# Fitting a nanobody to CopZ, swap by swap

This site on the copper resistance protein CopZ, from Pseudomonadota, poses a mixed chemical problem. A helix presents small nonpolar side chains between charged ones, while the neighbouring strand offers backbone hydrogen bonds and more charges. A binder has to cover the greasy patches without leaving buried polar groups unpaired.

Target: MPTFDVRGMTCGHCVKAVTASIHELDPAARVDVDLAGGVVKVESDRPAEAIANAIVEAGYEARPVS

Starting nanobody: QVQLVESGGGSVQAGGSLRLSCVASGDTDNILWLGWFRQAPGKEREGVAALIELTGRTYYADSVKGRFTVSLDNAKNTVYLQMNSLKPEDTALYYCAALVLQTSSGTYKNDFAYWGQGTQVTVSA

A model of the two together, with the target as the first chain:
Amino acid sequence: MPTFDVRGMTCGHCVKAVTASIHELDPAARVDVDLAGGVVKVESDRPAEAIANAIVEAGYEARPVS
Amino acid sequence: QVQLVESGGGSVQAGGSLRLSCVASGDTDNILWLGWFRQAPGKEREGVAALIELTGRTYYADSVKGRFTVSLDNAKNTVYLQMNSLKPEDTALYYCAALVLQTSSGTYKNDFAYWGQGTQVTVSA
């Protein structure tokens, strides 16, 4: 399950925006967000690079971790 | 909690049109997307159309592209499915579904969907 370190999320609206951008790539993706930790976990058949790009397109920095 | 109520199902002849409606109520502020699924007798439930609430982006199954249109009226929390050029193969029980962003102590998840009871669509040859 790809995990991303995501910078710039400050509130629940940011979480909804990040999640929506991932769903534009894969509407079936499961997305878990730890807002305070800046951690996003994504269950999807799409490559981690595509998911990271979707988060960046939402306006946030994203770095794959483990 | 989100409640979904479908309406607009019925019987039509092939080539006809129907418009399904789904009214969402309850905690609707955290809806991520709204969509339509269908299940024909003896078949697995399949996705038909979906709309991402925040962006308005729409998705369609290949079998319905060009014939069906999903839309959202945010003021009424109502998602519609306009079904044109209906075929006997479209006969199914149609369900409205909402994927909801759930939160607990700063953790957000979208692994839970709410479902309506379904509305029957029957297309005669």

All structures and outcomes here are computed predictions, untested by experiment. Numbering runs sequentially along each chain rather than following an antibody scheme.

Initially, the binder's CDR1 and CDR2 loops cover the target helix from Lys16 to Glu24, while CDR3 follows the target strand from Arg30 to Asp34. Every swap is made on the baseline, meaning the best binder so far.

## Trial 1: I52L and L54D

The swaps here are I52L and L54D, and predicted binding worsens. In CDR2, Ile52 rests against target Ala20, His23 and Glu24, and Leu54 against target Lys16, Ala17 and Ala20. The variant has no reliable placement. Either altered branching or the new charge could be responsible.

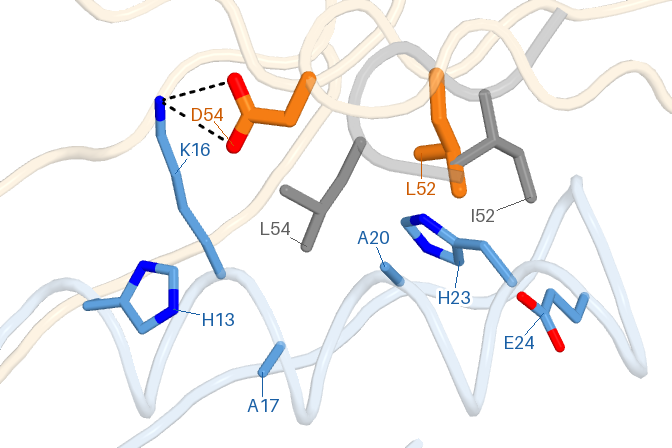
I52L and L54D, with old side chains gray, new ones orange and target residues, including Lys16, Ala20 and His23, blue. Here and below, any dashes link polar atoms that lie close in one sampled model; a bond that most other predictions lack is treated as absent in the text.

## Trial 2: I52V and K109R

Following I52V and K109R, the modelled complex shows impaired binding, and its geometry is uncertain. Valine trims binder Ile52 where it meets the helix, while arginine keeps the charge of CDR3 Lys109 beside target Asp32. Both swaps look conservative, and their effects can't be separated.

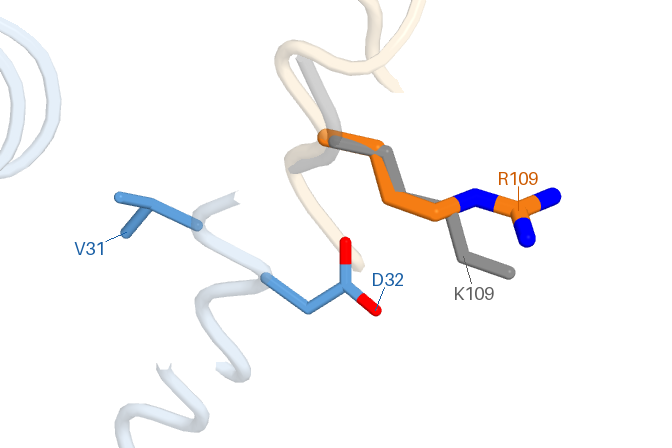
K109R near target Val31 and Asp32.

## Trial 3: L54D

With L54D alone, the target is expected to be bound less well than by the baseline. The new contacts are unresolved. Aspartate might seem a partner for target Lys16, but binder Glu53 already pairs with it, and a carboxylate probably covers target Ala17 and Ala20 poorly compared with leucine.

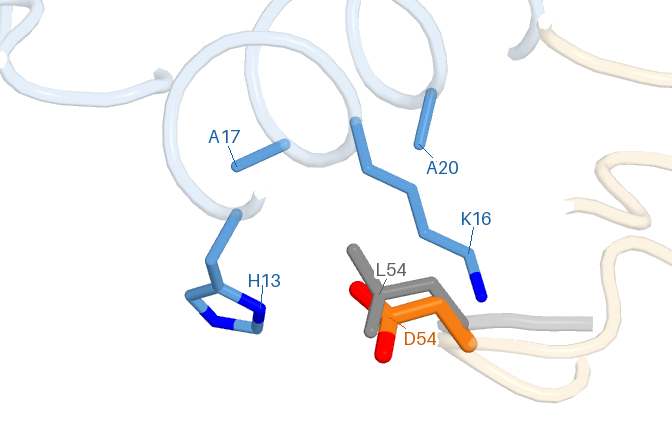
L54D laid onto the earlier pose, near target Lys16, Ala17 and Ala20.

## Trial 4: D29S, G106S and N110T

Put D29S, G106S and N110T on the binder, and predicted affinity decreases. Binder Asp29 and Gly106 hydrogen-bond through their backbones to target Lys16 and Leu35, respectively. Binder Asn110 bonds to target His23 and the backbone of Ala29 and Val31. Without a trustworthy structure for the variant, no single swap can be blamed.

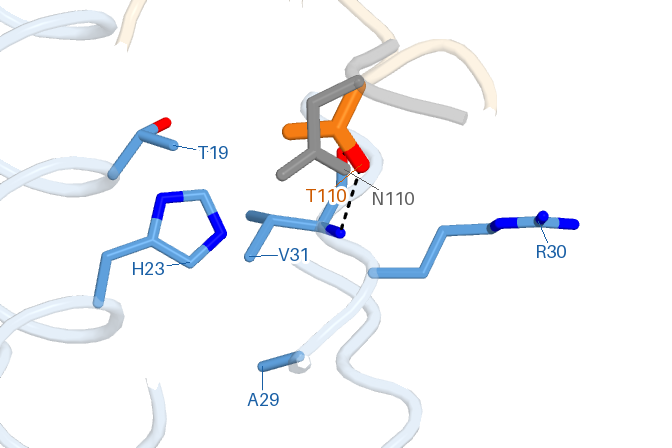
N110T near target His23, Ala29, Arg30 and Val31.

## Trial 5: W33M, Y108V and N110I

Computed affinity after W33M, Y108V and N110I is reduced. Binder Trp33 normally leans on target His23, and binder Tyr108 covers target Gly12, Val15 and Leu35. Both aromatic side chains disappear, along with the hydrogen-bonding amide of binder Asn110. Any of these losses could matter, and no clear binding mode emerges.

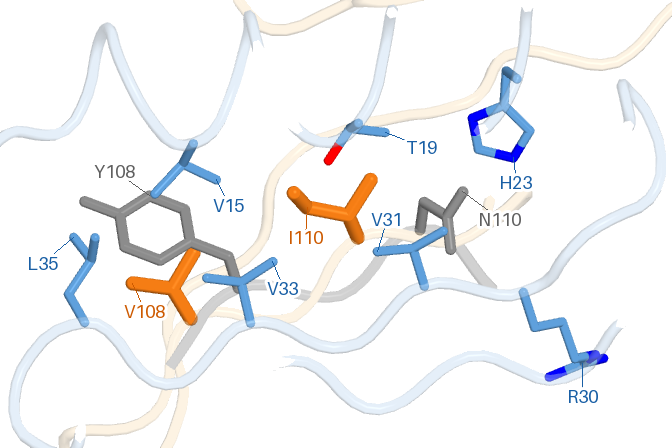
Y108V and N110I near target Val15, His23, Val31 and Leu35.

## Trial 6: L54H

This time it is L54H, and modelled binding worsens, with no dependable pose. Histidine, like aspartate, is more polar than leucine, which suggests that the patch at target Ala17 and Ala20 prefers an aliphatic partner. The starting design remains the baseline.

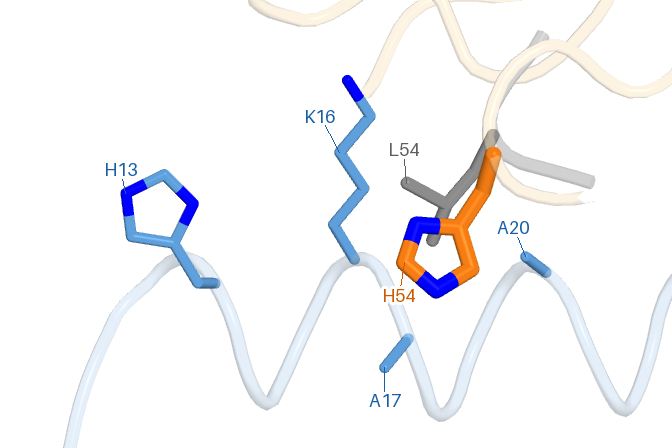
L54H near target His13, Lys16, Ala17 and Ala20.

## Trial 7: T107Q

Following T107Q, the predicted complex shows improved binding. Thr107 in CDR3 only grazes target Val33, whereas glutamine lies against target Asp34 and hydrogen-bonds to it. The longer side chain probably brings a donor within reach of this acidic stretch of strand. T107Q joins the baseline.

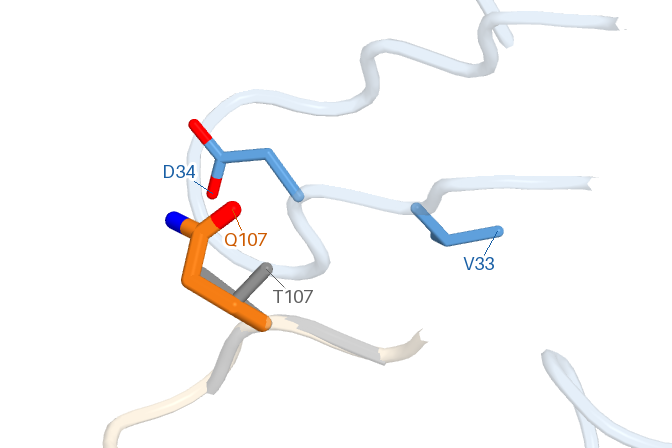
T107Q near target Val33 and Asp34.

## Trial 8: Q107S

After Q107S, the target is predicted to be held less well than by the baseline. The variant can't be placed with confidence, but serine is probably too short to reproduce glutamine's contact with target Asp34. That would also fit the original threonine. Binder Gln107 stays.

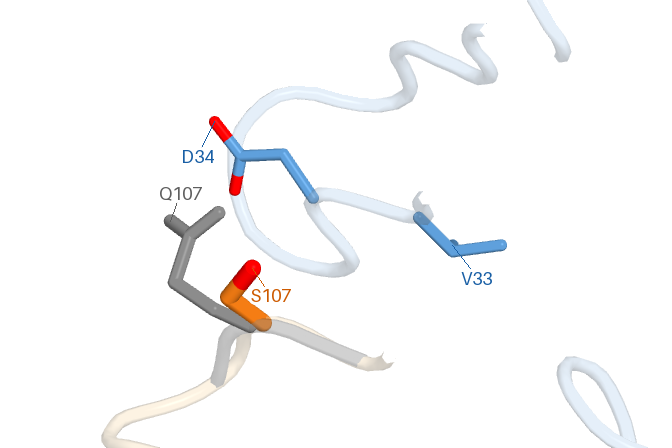
Q107S near target Val33 and Asp34.

## Trial 9: R57Q, L99D and N110T

With R57Q, L99D and N110T on the binder, computed affinity rises far above the baseline.

In CDR3, Leu99 scarcely reaches target His23, but Asp99 forms a salt bridge with target Arg30. Binder Thr110 gives up asparagine's bonds to target His23 and Ala29, hydrogen-bonds to that same arginine, and engages the backbone of target Val31 through both side chain and backbone. In CDR2, Gln57 stays against target Glu24 and adds a bond to its backbone. Binder Asp111 loses contact with target Arg30.

Better polar pairing around the arginine is a plausible explanation, though no swap is isolated. N110T also appears in trial 4, so its company seems to matter. All three swaps carry forward.

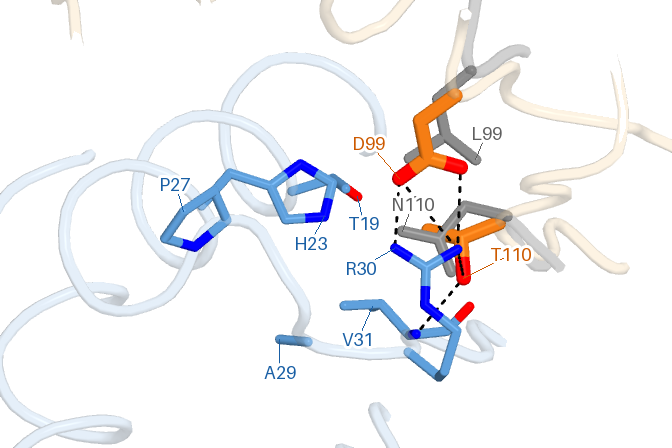
L99D and N110T near target His23, Arg30 and Val31.

## Trial 10: G106Y

Predicted affinity after G106Y is sharply reduced. Binder Gly106 makes a main-chain hydrogen bond with target Leu35, and the variant finds no convincing fit. Tyrosine may crowd this close approach or disfavor a loop shape that glycine adopts easily.

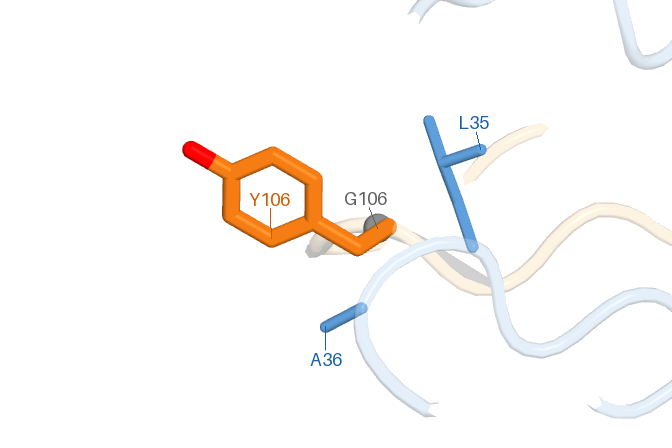
G106Y near target Leu35 and Ala36.

## Trial 11: Y108L

Here the swap is Y108L, and computed binding worsens greatly. Binder Tyr108 spans target Gly12, Val15 and Leu35 while its backbone pairs with target Val33. Leucine's contacts are uncertain, but being nonpolar is apparently insufficient: the ring's breadth may be what suits this surface.

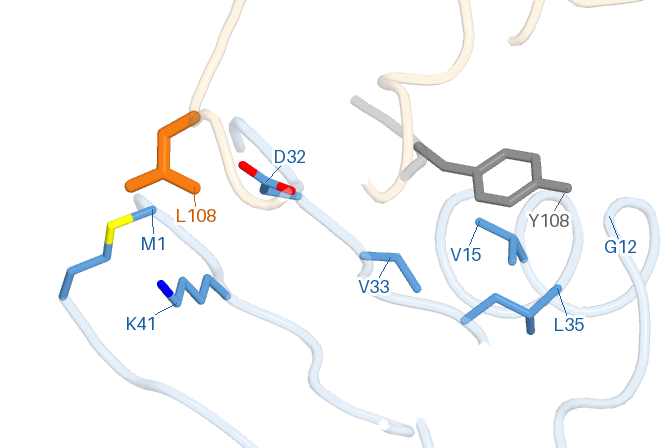
Y108L laid onto the earlier pose, with target Gly12, Val15, Val33 and Leu35.

## Trial 12: T110P

Following T110P, the modelled complex shows severely impaired binding and no settled arrangement. Binder Thr110 hydrogen-bonds to target Arg30 and Val31. Proline has neither a hydroxyl nor a backbone NH, and it constrains the chain, so it likely disrupts pairing with the strand.

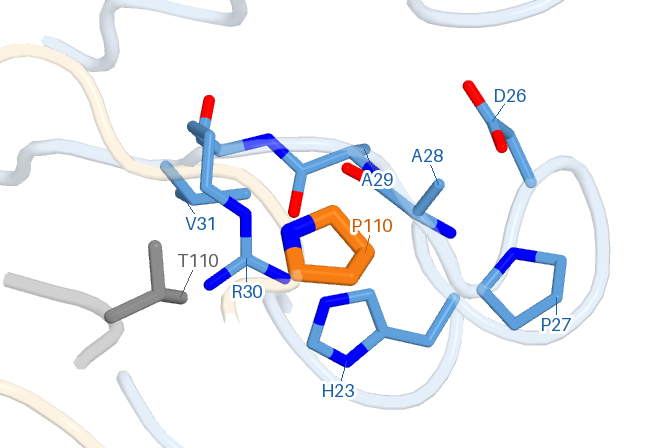
T110P laid onto the earlier pose, with target Ala29, Arg30 and Val31.

## Trial 13: I52V, L101T and T110S

After I52V, L101T and T110S, the target is expected to be bound far more weakly. Each swap shrinks a binder side chain: Ile52 against target His23 and Glu24, Leu101 against target Val15 and Lys16, and Thr110 against target Val31. Cumulative loss of packing is plausible, although there is no reliable structure to confirm it.

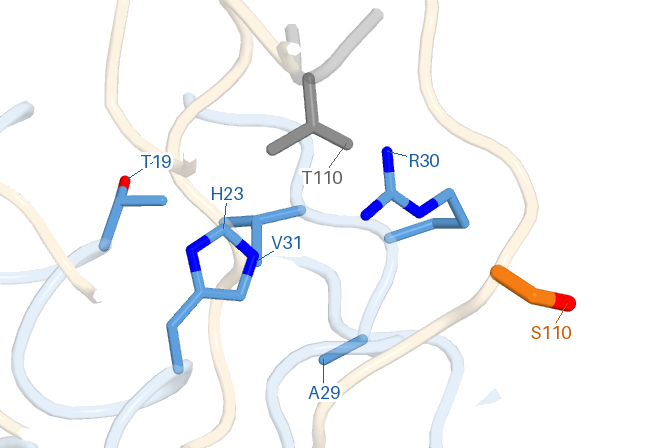
T110S laid onto the earlier pose, with target His23, Arg30 and Val31.

## Trial 14: Q57R, D99W and Y108V

Give the binder Q57R, D99W and Y108V, and predicted affinity falls far below the baseline. The swaps remove the glutamine bonded to target Glu24, the charge paired with target Arg30 and the ring covering target Val15. The new pose is doubtful, and each swap's share is unknown.

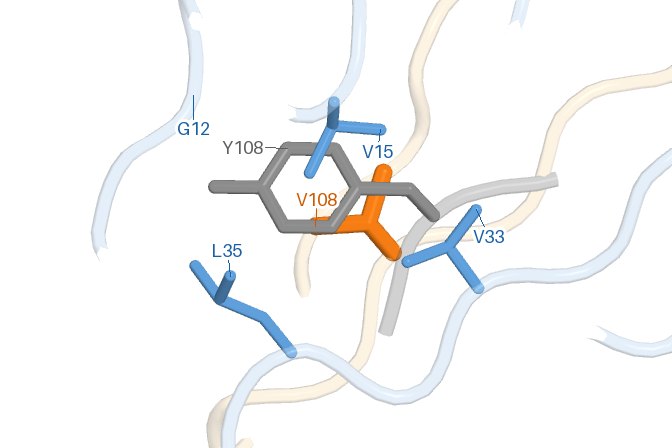
Y108V near target Gly12, Val15, Val33 and Leu35.

## Trial 15: T103E and S104T

Modelled affinity after T103E and S104T is improved. Neither CDR3 position touches the target consistently, before or after, so the contacts don't explain the gain. An effect on loop shape or overall charge is only a guess. Both swaps enter the baseline.

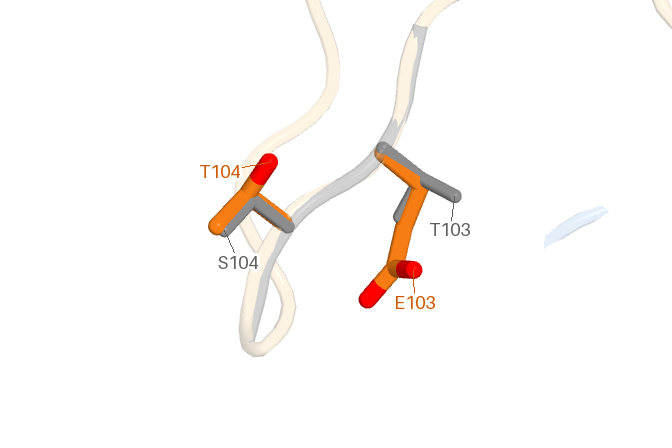
T103E and S104T, with no target residue close enough to draw.

## Trial 16: G106S, Q107G and T110S

Now it is G106S, Q107G and T110S, and predicted binding worsens greatly. Binder Ser106 keeps the main-chain bond to target Leu35. Binder Gln107, which in this baseline bonds to target Asp32 and rests on Asp34, becomes a glycine that merely brushes target Val33 and Leu35. Binder Ser110 still bonds to the backbone of target Val31, but loses threonine's packing there and its bond to target Arg30.

Elsewhere, binder Gln57 loses its bond to target Glu24, and binder Asp99 its salt bridge. Backbone pairing alone seems unable to make up for these side-chain contacts.

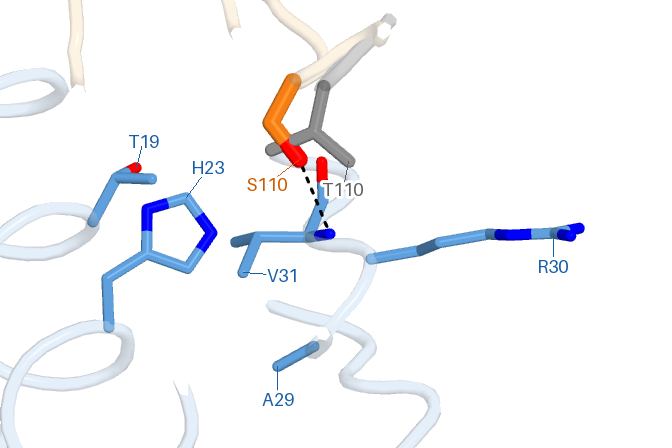
T110S near target His23, Arg30 and Val31.

## Trial 17: L101P, G106L and Y108D

Following L101P, G106L and Y108D, the computed complex shows heavily impaired binding, with no credible placement. Proline replaces the leucine against target Val15 and Lys16, leucine adds bulk near target Leu35, and aspartate puts charge where tyrosine covers nonpolar surface. Any could contribute, and the baseline stands.

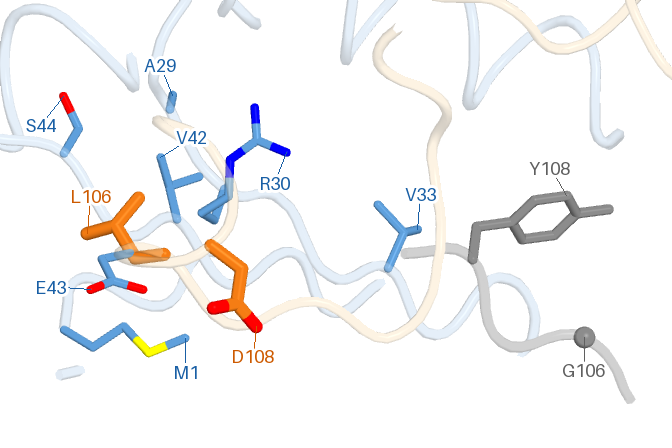
G106L and Y108D laid onto the earlier pose, with target residues including Ala29, Arg30 and Val33.

## The resulting design and what CopZ wants

The best design comes from trial 15. It carries R57Q, L99D, T103E, S104T, T107Q and N110T, has a confidently modelled interface, and is predicted to bind far better than the start.

Final sequence: QVQLVESGGGSVQAGGSLRLSCVASGDTDNILWLGWFRQAPGKEREGVAALIELTGQTYYADSVKGRFTVSLDNAKNTVYLQMNSLKPEDTALYYCAADVLQETSGQYKTDFAYWGQGTQVTVSA

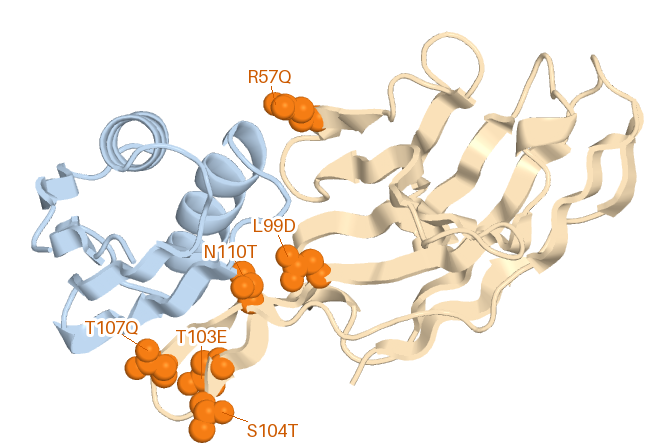
The final complex, with the target pale blue, the binder pale orange and side chains that differ from the start as orange spheres.

Along the target helix, the predictions favor nonpolar cover from binder Leu32, Trp33, Ile52, Leu54 and Leu101. Polar partners flank it: binder Glu53 for target Lys16, and binder Thr55, Gln57 and Tyr59 for target Glu24. Several of these are never varied, so their support comes from modelled contacts alone.

Along the strand, they favor a CDR3 that pairs backbones with the target, with glycine at 106, a long polar side chain at 107 and an aromatic ring at 108. Binder Asp99 and Thr110 supply an acid and a hydroxyl for target Arg30, though their gain is shared with Gln57. Binder Glu103 and Thr104 are favored as a pair, for unclear reasons.

The predictions argue against polar replacements at binder position 54, bulk at 106, short side chains at 107, losing the ring at 108 and proline at 110.